The starting design is a 69-residue helical minibinder directed at a TerD domain-containing protein from Clostridia. All structures and binding outcomes described here are computed, and none comes from an assay.

Target sequence: MNKEIIKGNRYPLTSERPELENILVEFDYKVNQYMYKEGEFDISTAVFLTDNSGSITSYEDFLYKDNKSHSSGCVRINDREDKVYITISKIPQKIRKIFFAISLSEKSDILRFYDRFDYISMRIIDLDREDVMYTYIPNEKTGQNTEIIFGEMYRHNGEWKFNSNTEYTEGGLLNLGKMFGLGI

Starting design: DDDDEDVDAIMERLIRRLMRYEGDDDEAEVRRRLRAAPIPLQNFYDEQLLDDADARALKRRRARRAAAQ

In silico complex, binder last:
């Protein structure tokens, strides 16, 4: 039931659970000891609701701490930013993909030389059954990168699936937004 | 209006940085598009491109202008 996600693979969501409606994506992480000793840092969750090309259509499709609820009601980030709630039936048809990312913001340049996380995981949970469907623990070194894009929920032949095409980057929420077409 | 000159300097820094990130050397067009953007998006760029004090000052000016309309 709780299955391990391996990077670079695709996982069924609705095809194996036709009644799947409310999904909880839950993040858990532990930053390395140098982050604790170097002072305050900020961890932000970002969610991008995109077309099939991976582009948002407007700011409203970029969810983060100051825009936590999508206008359609389909996706919401909780106040602590460790949980993302998804209601599948409310996802507008034009939204083809939902990307999940975490950004680490830090005040000290010293931490740029160390891996940022001792541990980071993402779980995909059937909220109505309270049943963990998948657990994903990326094992790659983060190096100088401050952002992780875990992967995407996407539509395929009328079904929702998850693709663990994890990417690492830097440049904060600004660069993440630009990658998904945020701009003026 | 009591700190408009300082805020104008902050805005100049914001615009230069935004031009660099957008890859657009038309300053007047960048200014026009930023001003036309929703306030939440303007605040996002303030927070990403400016230090905390500058971002707060610019956010206050935008809030005063919105309230005056």
């Amino acid at each position: 039931m709780n299955k391990e996600i391996i990077k670079g693979n695709r996982y069924p969501l609705t095809s194996e659970r036709p009644e799947l409606e409310n999904i909880l994506v839950e993040f858990d992480y532990k930053v390395n000891q140098y982050m604790y000793k170097e002072g305050e840092f900020d961890i932000s969750t970002a969610v991008f609701l995109t077309d099939n090309s991976g582009s948002i259509t407007s700011y409203e499709d970029f969810l983060y701490k100051d825009n936590k609820s999508h206008s359609s009601g389909c996706v919401r980030i909780n106040d602590r930013e460790d949980k993302v709630y998804i209601t599948i039936s409310k996802i507008p048809q034009k939204i083809r993909k939902i990307f999940f990312a975490i950004s680490l913001s830090e005040k000290s340049d010293i931490l740029r030389f160390y891996d940022r996380f001792d541990y980071i995981s993402m779980r995909i949970i059937d909220l109505d059954r309270e049943d963990v469907m998948y657990t994903y623990i990326p094992n790659e070194k983060t190096g100088q990168n401050t952002e992780i894009i875990f992967g995407e929920m996407y539509r395929h032949n009328g079904e929702w699936k998850f693709n663990s095409n994890t990417e690492y980057t830097e440049g904060g929420l600004l660069n993440l937004g630009k990658m998904f077409g945020l701009g003026i | 209006d009591d700190d408009d000159e300082d805020v104008d300097a902050i805005m100049e820094r914001l615009i230069r940085r935004l031009m660099r990130y957008e890859g657009d050397d038309d300053e007047a067009e960048v200014r026009r598009r930023l001003r036309a953007a929703p306030i939440p998006l303007q605040n996002f760029y303030d927070e990403q491109l400016l230090d905390d004090a500058d971002a707060r000052a610019l956010k206050r000016r935008r809030a005063r202008r919105a309230a005056a309309q």

The binder sits mainly on its third helix. Its F44 lies among target F62, Y64, L173, L174 and L182, while P40 and L41 meet target Y59, and Y45, Q48 and L49 gather around target L174. From the first two helices, binder Y21 reaches target L174 and K178, and L18 and R33 touch the target's last residue, I184. Each round modifies the template, the best design so far.

Round 1 substitutes R to H at position 33, L to K at 34, F to L at 44 and E to D at 47. The variant probably binds far worse. No reliable pose emerges, so its contacts are unknown. Shrinking the central F44 and placing a charge near target I184 are both plausible causes.

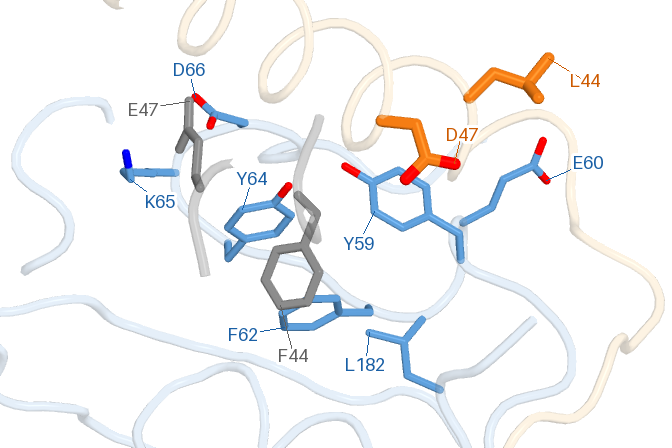
Binder substitutions F to L at 44 and E to D at 47, overlaid on the template pose near target F62, Y64, K65 and D66, with old side chains gray, new ones orange and target residues blue. Only one of the repeated predictions is pictured each time, with dashes for its possible hydrogen bonds; a bond that most other predictions lack is treated as absent in the text.

Round 2 substitutes L to F at position 34, P to L at 40, L to F at 41 and F to L at 44. The binder is expected to lose affinity. Its F34 leans more fully on target I184, L40 moves from target Y59 toward Y64, D66 and N67, and F41 adds target F62. The smaller L44 loses target L182, which may contribute to the decline.

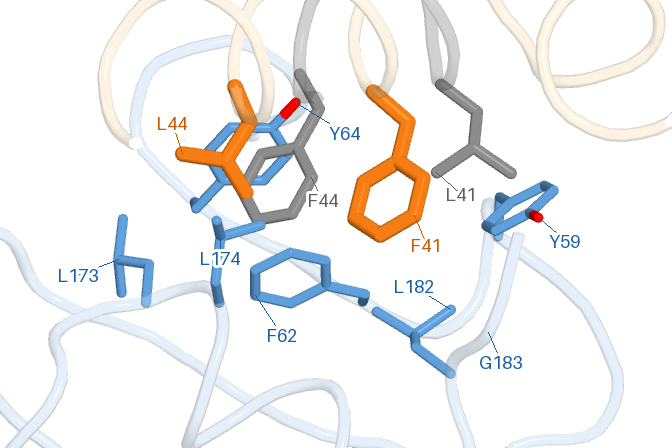
F to L at 44 and L to F at 41, with target Y59, F62, Y64 and L182.

Round 3 substitutes E to Q at position 47. The variant is predicted to preserve affinity. Binder E47 forms a salt bridge with target K65 but also lies near the like-charged D66, whereas neutral Q47 only grazes them. Losing an attraction and a repulsion together may cancel out, and the starting design remains the template.

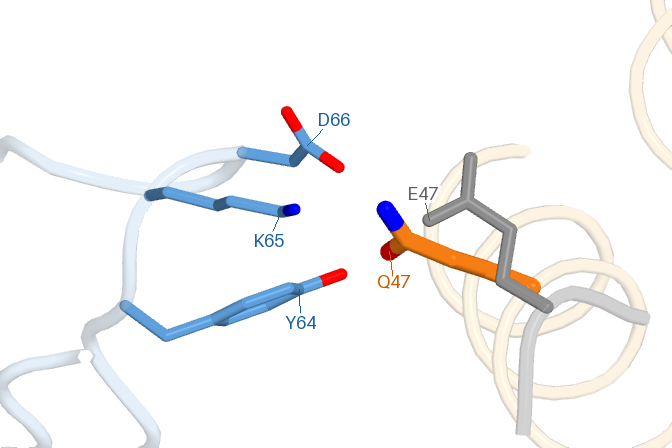
E to Q at 47, with target Y64, K65 and D66.

Round 4 substitutes E to I at position 22, R to Q at 33, P to V at 40 and F to L at 44. Modelled binding strength falls sharply, and the binder cannot be placed with confidence. Its former contacts with target I184, Y59 and the patch around F62 are all at stake, so no single cause can be assigned.

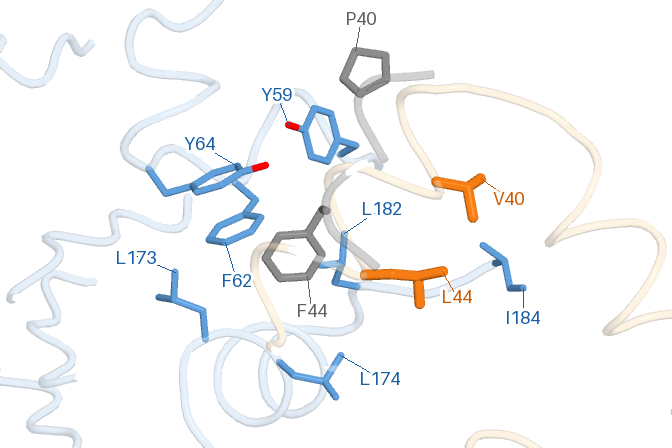
F to L at 44 and P to V at 40, overlaid on the template pose near target Y59, F62, Y64 and L182.

Round 5 substitutes Y to F at position 45. Predicted binding improves, and this variant becomes the template. The ring still rests against target L174 and I184, and removing its hydroxyl probably suits these nonpolar neighbors. New hydrogen bonds to the target backbone also appear, from binder Y21 to K178 and L182 and from binder E22 to I184, suggesting a closer fit of the first helix.

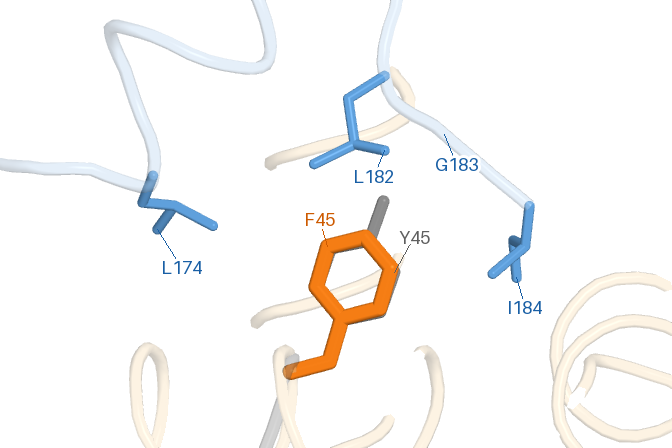
Y to F at 45, with target L174, L182, G183 and I184.

Round 6 substitutes E to F at position 22, A to D at 37, L to A at 41 and F to D at 44. This variant probably binds much more weakly, and its pose is unresolved. Binder D44 would put a charge among hydrophobic target residues, and A41 would cover less of them, although neither effect is isolated here.

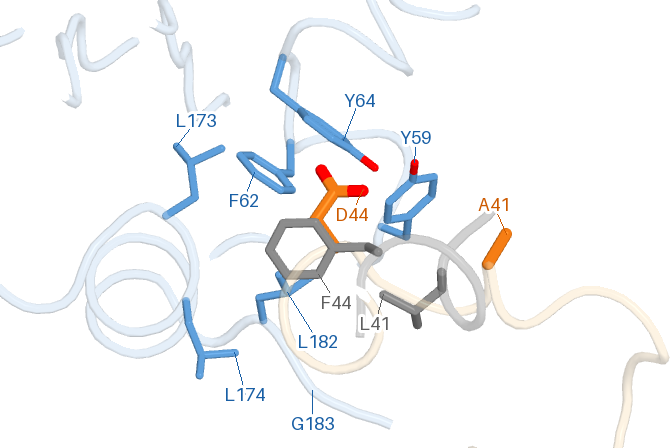
F to D at 44 and L to A at 41, overlaid on the template pose near target Y59, F62, L174 and L182.

Round 7 substitutes L to H at position 18, R to W at 33, P to A at 40 and L to P at 41. A large loss in affinity is expected. No dependable complex is obtained. The original residues all touch target I184 or Y59, and moving proline one step further along the third helix may also distort it.

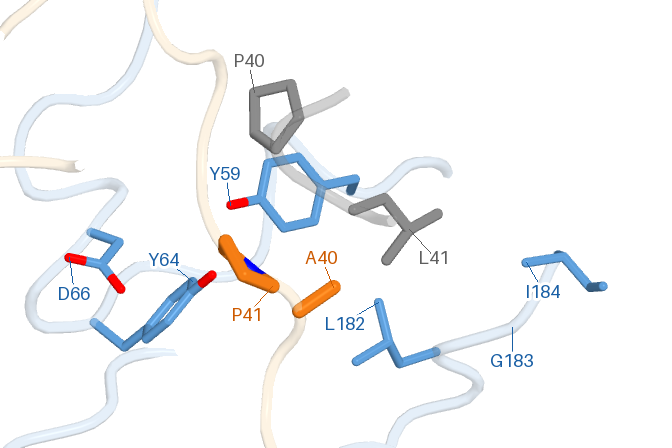
L to P at 41 and P to A at 40, overlaid on the template pose near target Y59, L182 and I184.

Round 8 substitutes L to Y at position 41. The variant is predicted to be strongly affinity-lowering. Binder Y41 keeps the leucine's contacts with target Y59, L182 and I184 and adds a hydrogen bond to the G183 backbone, while binder P38 replaces P40 against Y59. That shift may reflect crowding, but the contacts do not explain so large a loss.

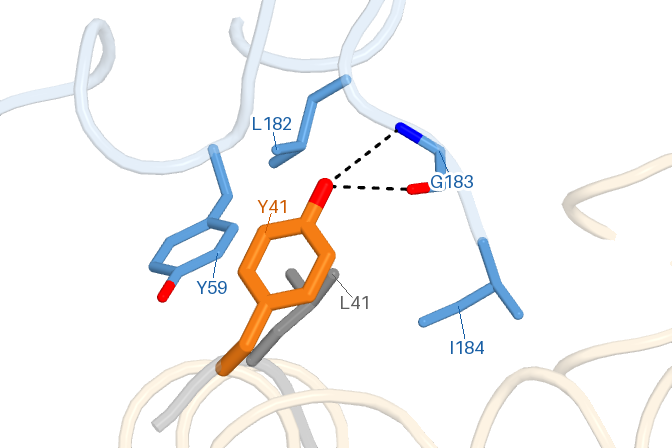
L to Y at 41, with target Y59, L182, G183 and I184.

Round 9 substitutes R to K at position 33. Computed binding strength holds about level, and the template is unchanged. Binder K33 still lies against target I184 but lacks the arginine's hydrogen bond to its backbone. That bond appears dispensable when a long, positive side chain remains.

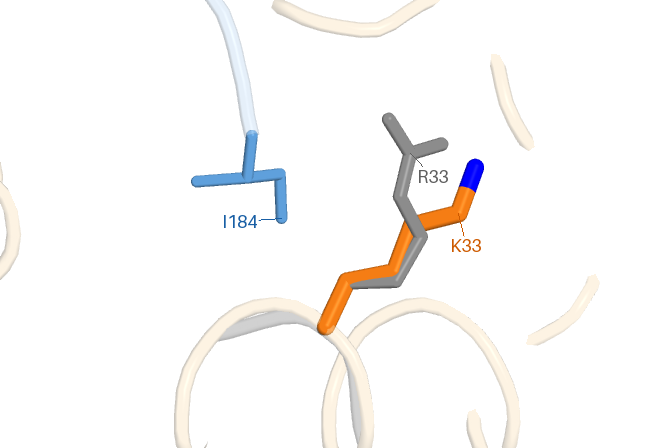
R to K at 33, with target I184.

Round 10 substitutes L to F at position 41. Predicted binding deteriorates greatly. The ring keeps target Y59 but leaves L182 and I184 for F62, Y64 and N67. Binder P40 trades its Y59 contact for a backbone hydrogen bond to Y64, and binder Y21 loses a hydrogen bond to the K178 backbone. In this template, the new contacts apparently fail to repay a looser hold on the target's C-terminal end.

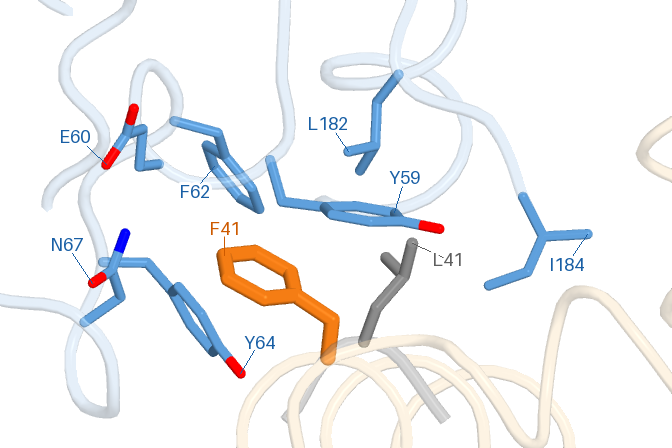
L to F at 41, with target Y59, F62, Y64, N67, L182 and I184.

Round 11 substitutes Y to Q at position 21, E to K at 22, R to M at 33 and F to Y at 44. The variant probably binds far less well, and no trustworthy pose is found. Binder position 21 loses the ring that lay on target L174, K22 could repel target K178, and Y44 brings a hydroxyl to a largely nonpolar site. Any of these may contribute.

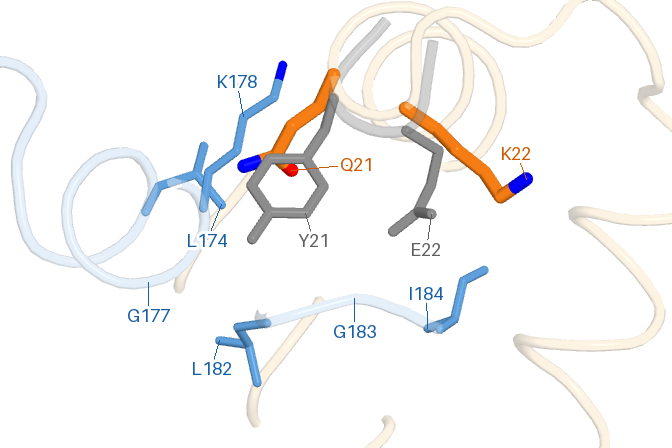
Y to Q at 21 and E to K at 22, overlaid on the template pose near target L174, K178 and I184.

Round 12 substitutes E to L at position 22, L to I at 41, F to Y at 45 and A to P at 53. The binder is expected to lose much of its affinity. Its L22 keeps only target I184, without the former hydrogen bond, and I41 keeps only target Y59. Binder Y45 restores the hydroxyl whose removal helped in round 5, while P53 makes no lasting target contact but could disturb the fourth helix.

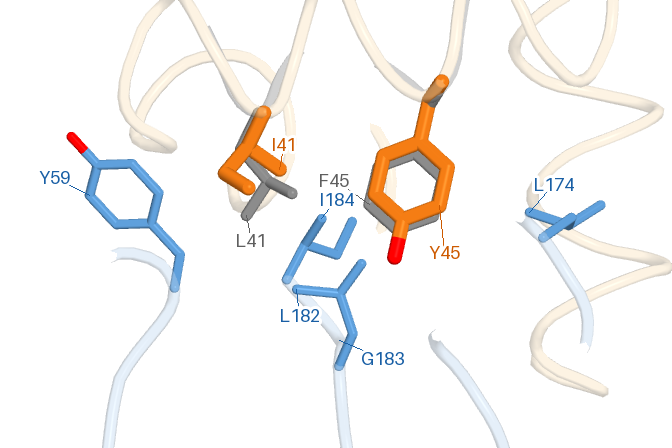
F to Y at 45 and L to I at 41, with target Y59, L174, L182 and I184.

Round 13 substitutes L to A at position 41. The variant is predicted to lower affinity. Alanine touches target Y59 but no longer reaches L182 or I184. Binder F44 picks up Y59 and F45 picks up L182 and G183, which may partly fill the gap and keep the loss smaller than with either ring alone.

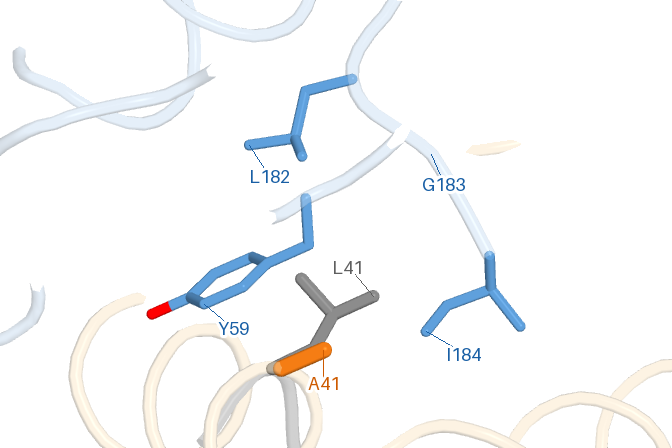
L to A at 41, with target Y59, L182, G183 and I184.

Round 14 substitutes Q to N at position 48. Modelled binding strength persists, and the template stays as it is. Both amides rest against target L174, so the extra length of glutamine seems unnecessary.

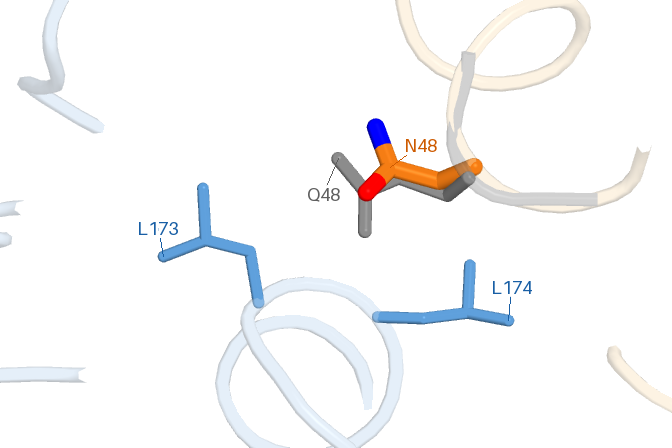
Q to N at 48, with target L173 and L174.

Round 15 substitutes Y to F at position 21, E to F at 22, L to F at 41 and D to S at 46. Predicted binding improves, and all four pass into the template. Binder F21 gives up the tyrosine's side-chain hydrogen bonds and its contact with target L182, but keeps L174 and K178 and adds N175. Binder F22 loses the glutamate's hydrogen bond and spreads across target K178, G183 and I184. Binder A37 and P38 now meet target Y59, while S46, like D46, makes no stable contact.

Binder F41 touches the same target residues as in round 10, where it was harmful alone. One inference is that the rings at 21 and 22 now secure the C-terminal end that F41 leaves, though no substitution can be credited individually.

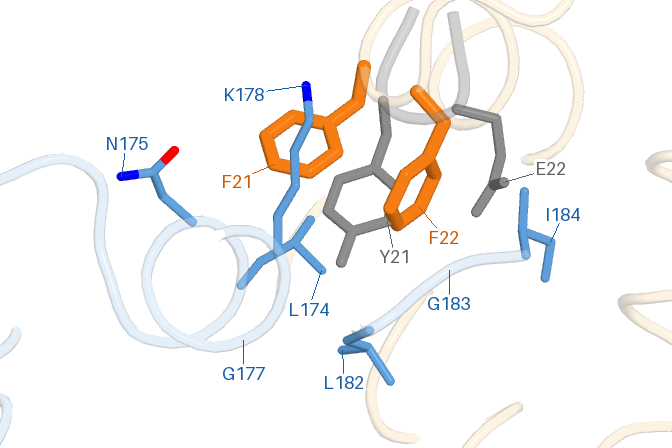
Y to F at 21 and E to F at 22, with target L174, N175, K178, G183 and I184.

Round 16 substitutes F to T at position 22. The variant probably binds far worse. The small, polar threonine loses target K178 and G183 and only brushes I184. This suggests that the template depends on the broad nonpolar surface of F22.

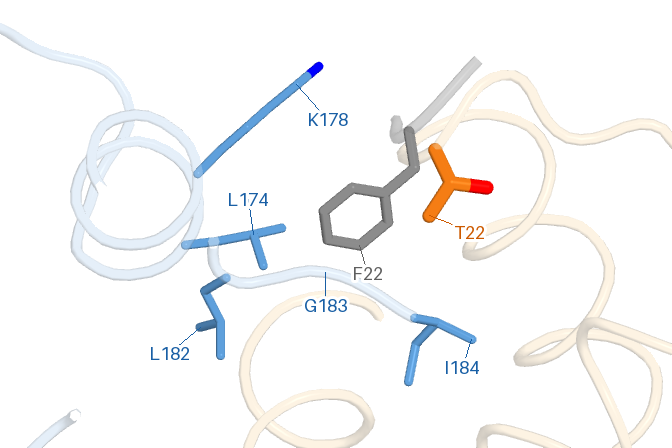
F to T at 22, with target K178, G183 and I184.

The best design overall is the round 15 variant, which carries F at positions 21, 22, 41 and 45 and S at 46. It is predicted to bind far better than the starting design, with a confidently modelled interface.

Final design: DDDDEDVDAIMERLIRRLMRFFGDDDEAEVRRRLRAAPIPFQNFFSEQLLDDADARALKRRRARRAAAQ

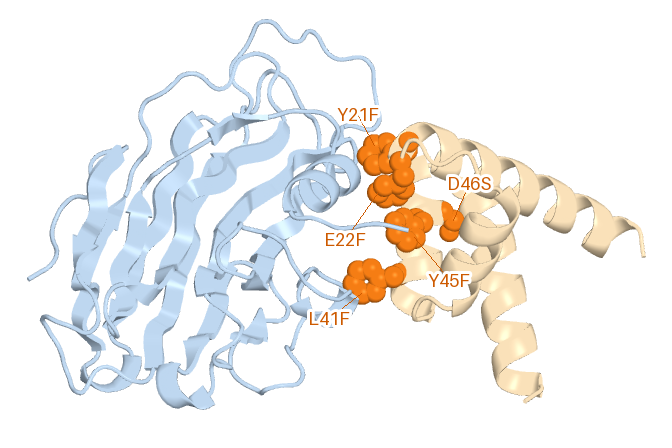
The whole final complex, with the target pale blue, the binder pale orange and the side chains that differ from the start as orange spheres.

For this target, the predictions favor a hydrophobic, largely aromatic binder face. They favor F over Y at binder position 45, beside target L174 and I184, and F over T at 22, across target K178, G183 and I184, with a ring at 21 alongside. They also favor keeping F44 among target F62, Y64, L173, L174 and L182, although every unfavorable replacement there comes with other substitutions. Position 41 depends on its surroundings: L outperforms A, F and Y as single substitutions, and F succeeds only together with F21, F22 and S46. The polar edge is more tolerant, accepting R or K at 33, E or Q at 47 and Q or N at 48. The predictions argue against shrinking the central side chains, adding charges or hydroxyls among them, and judging a substitution by added hydrogen bonds alone.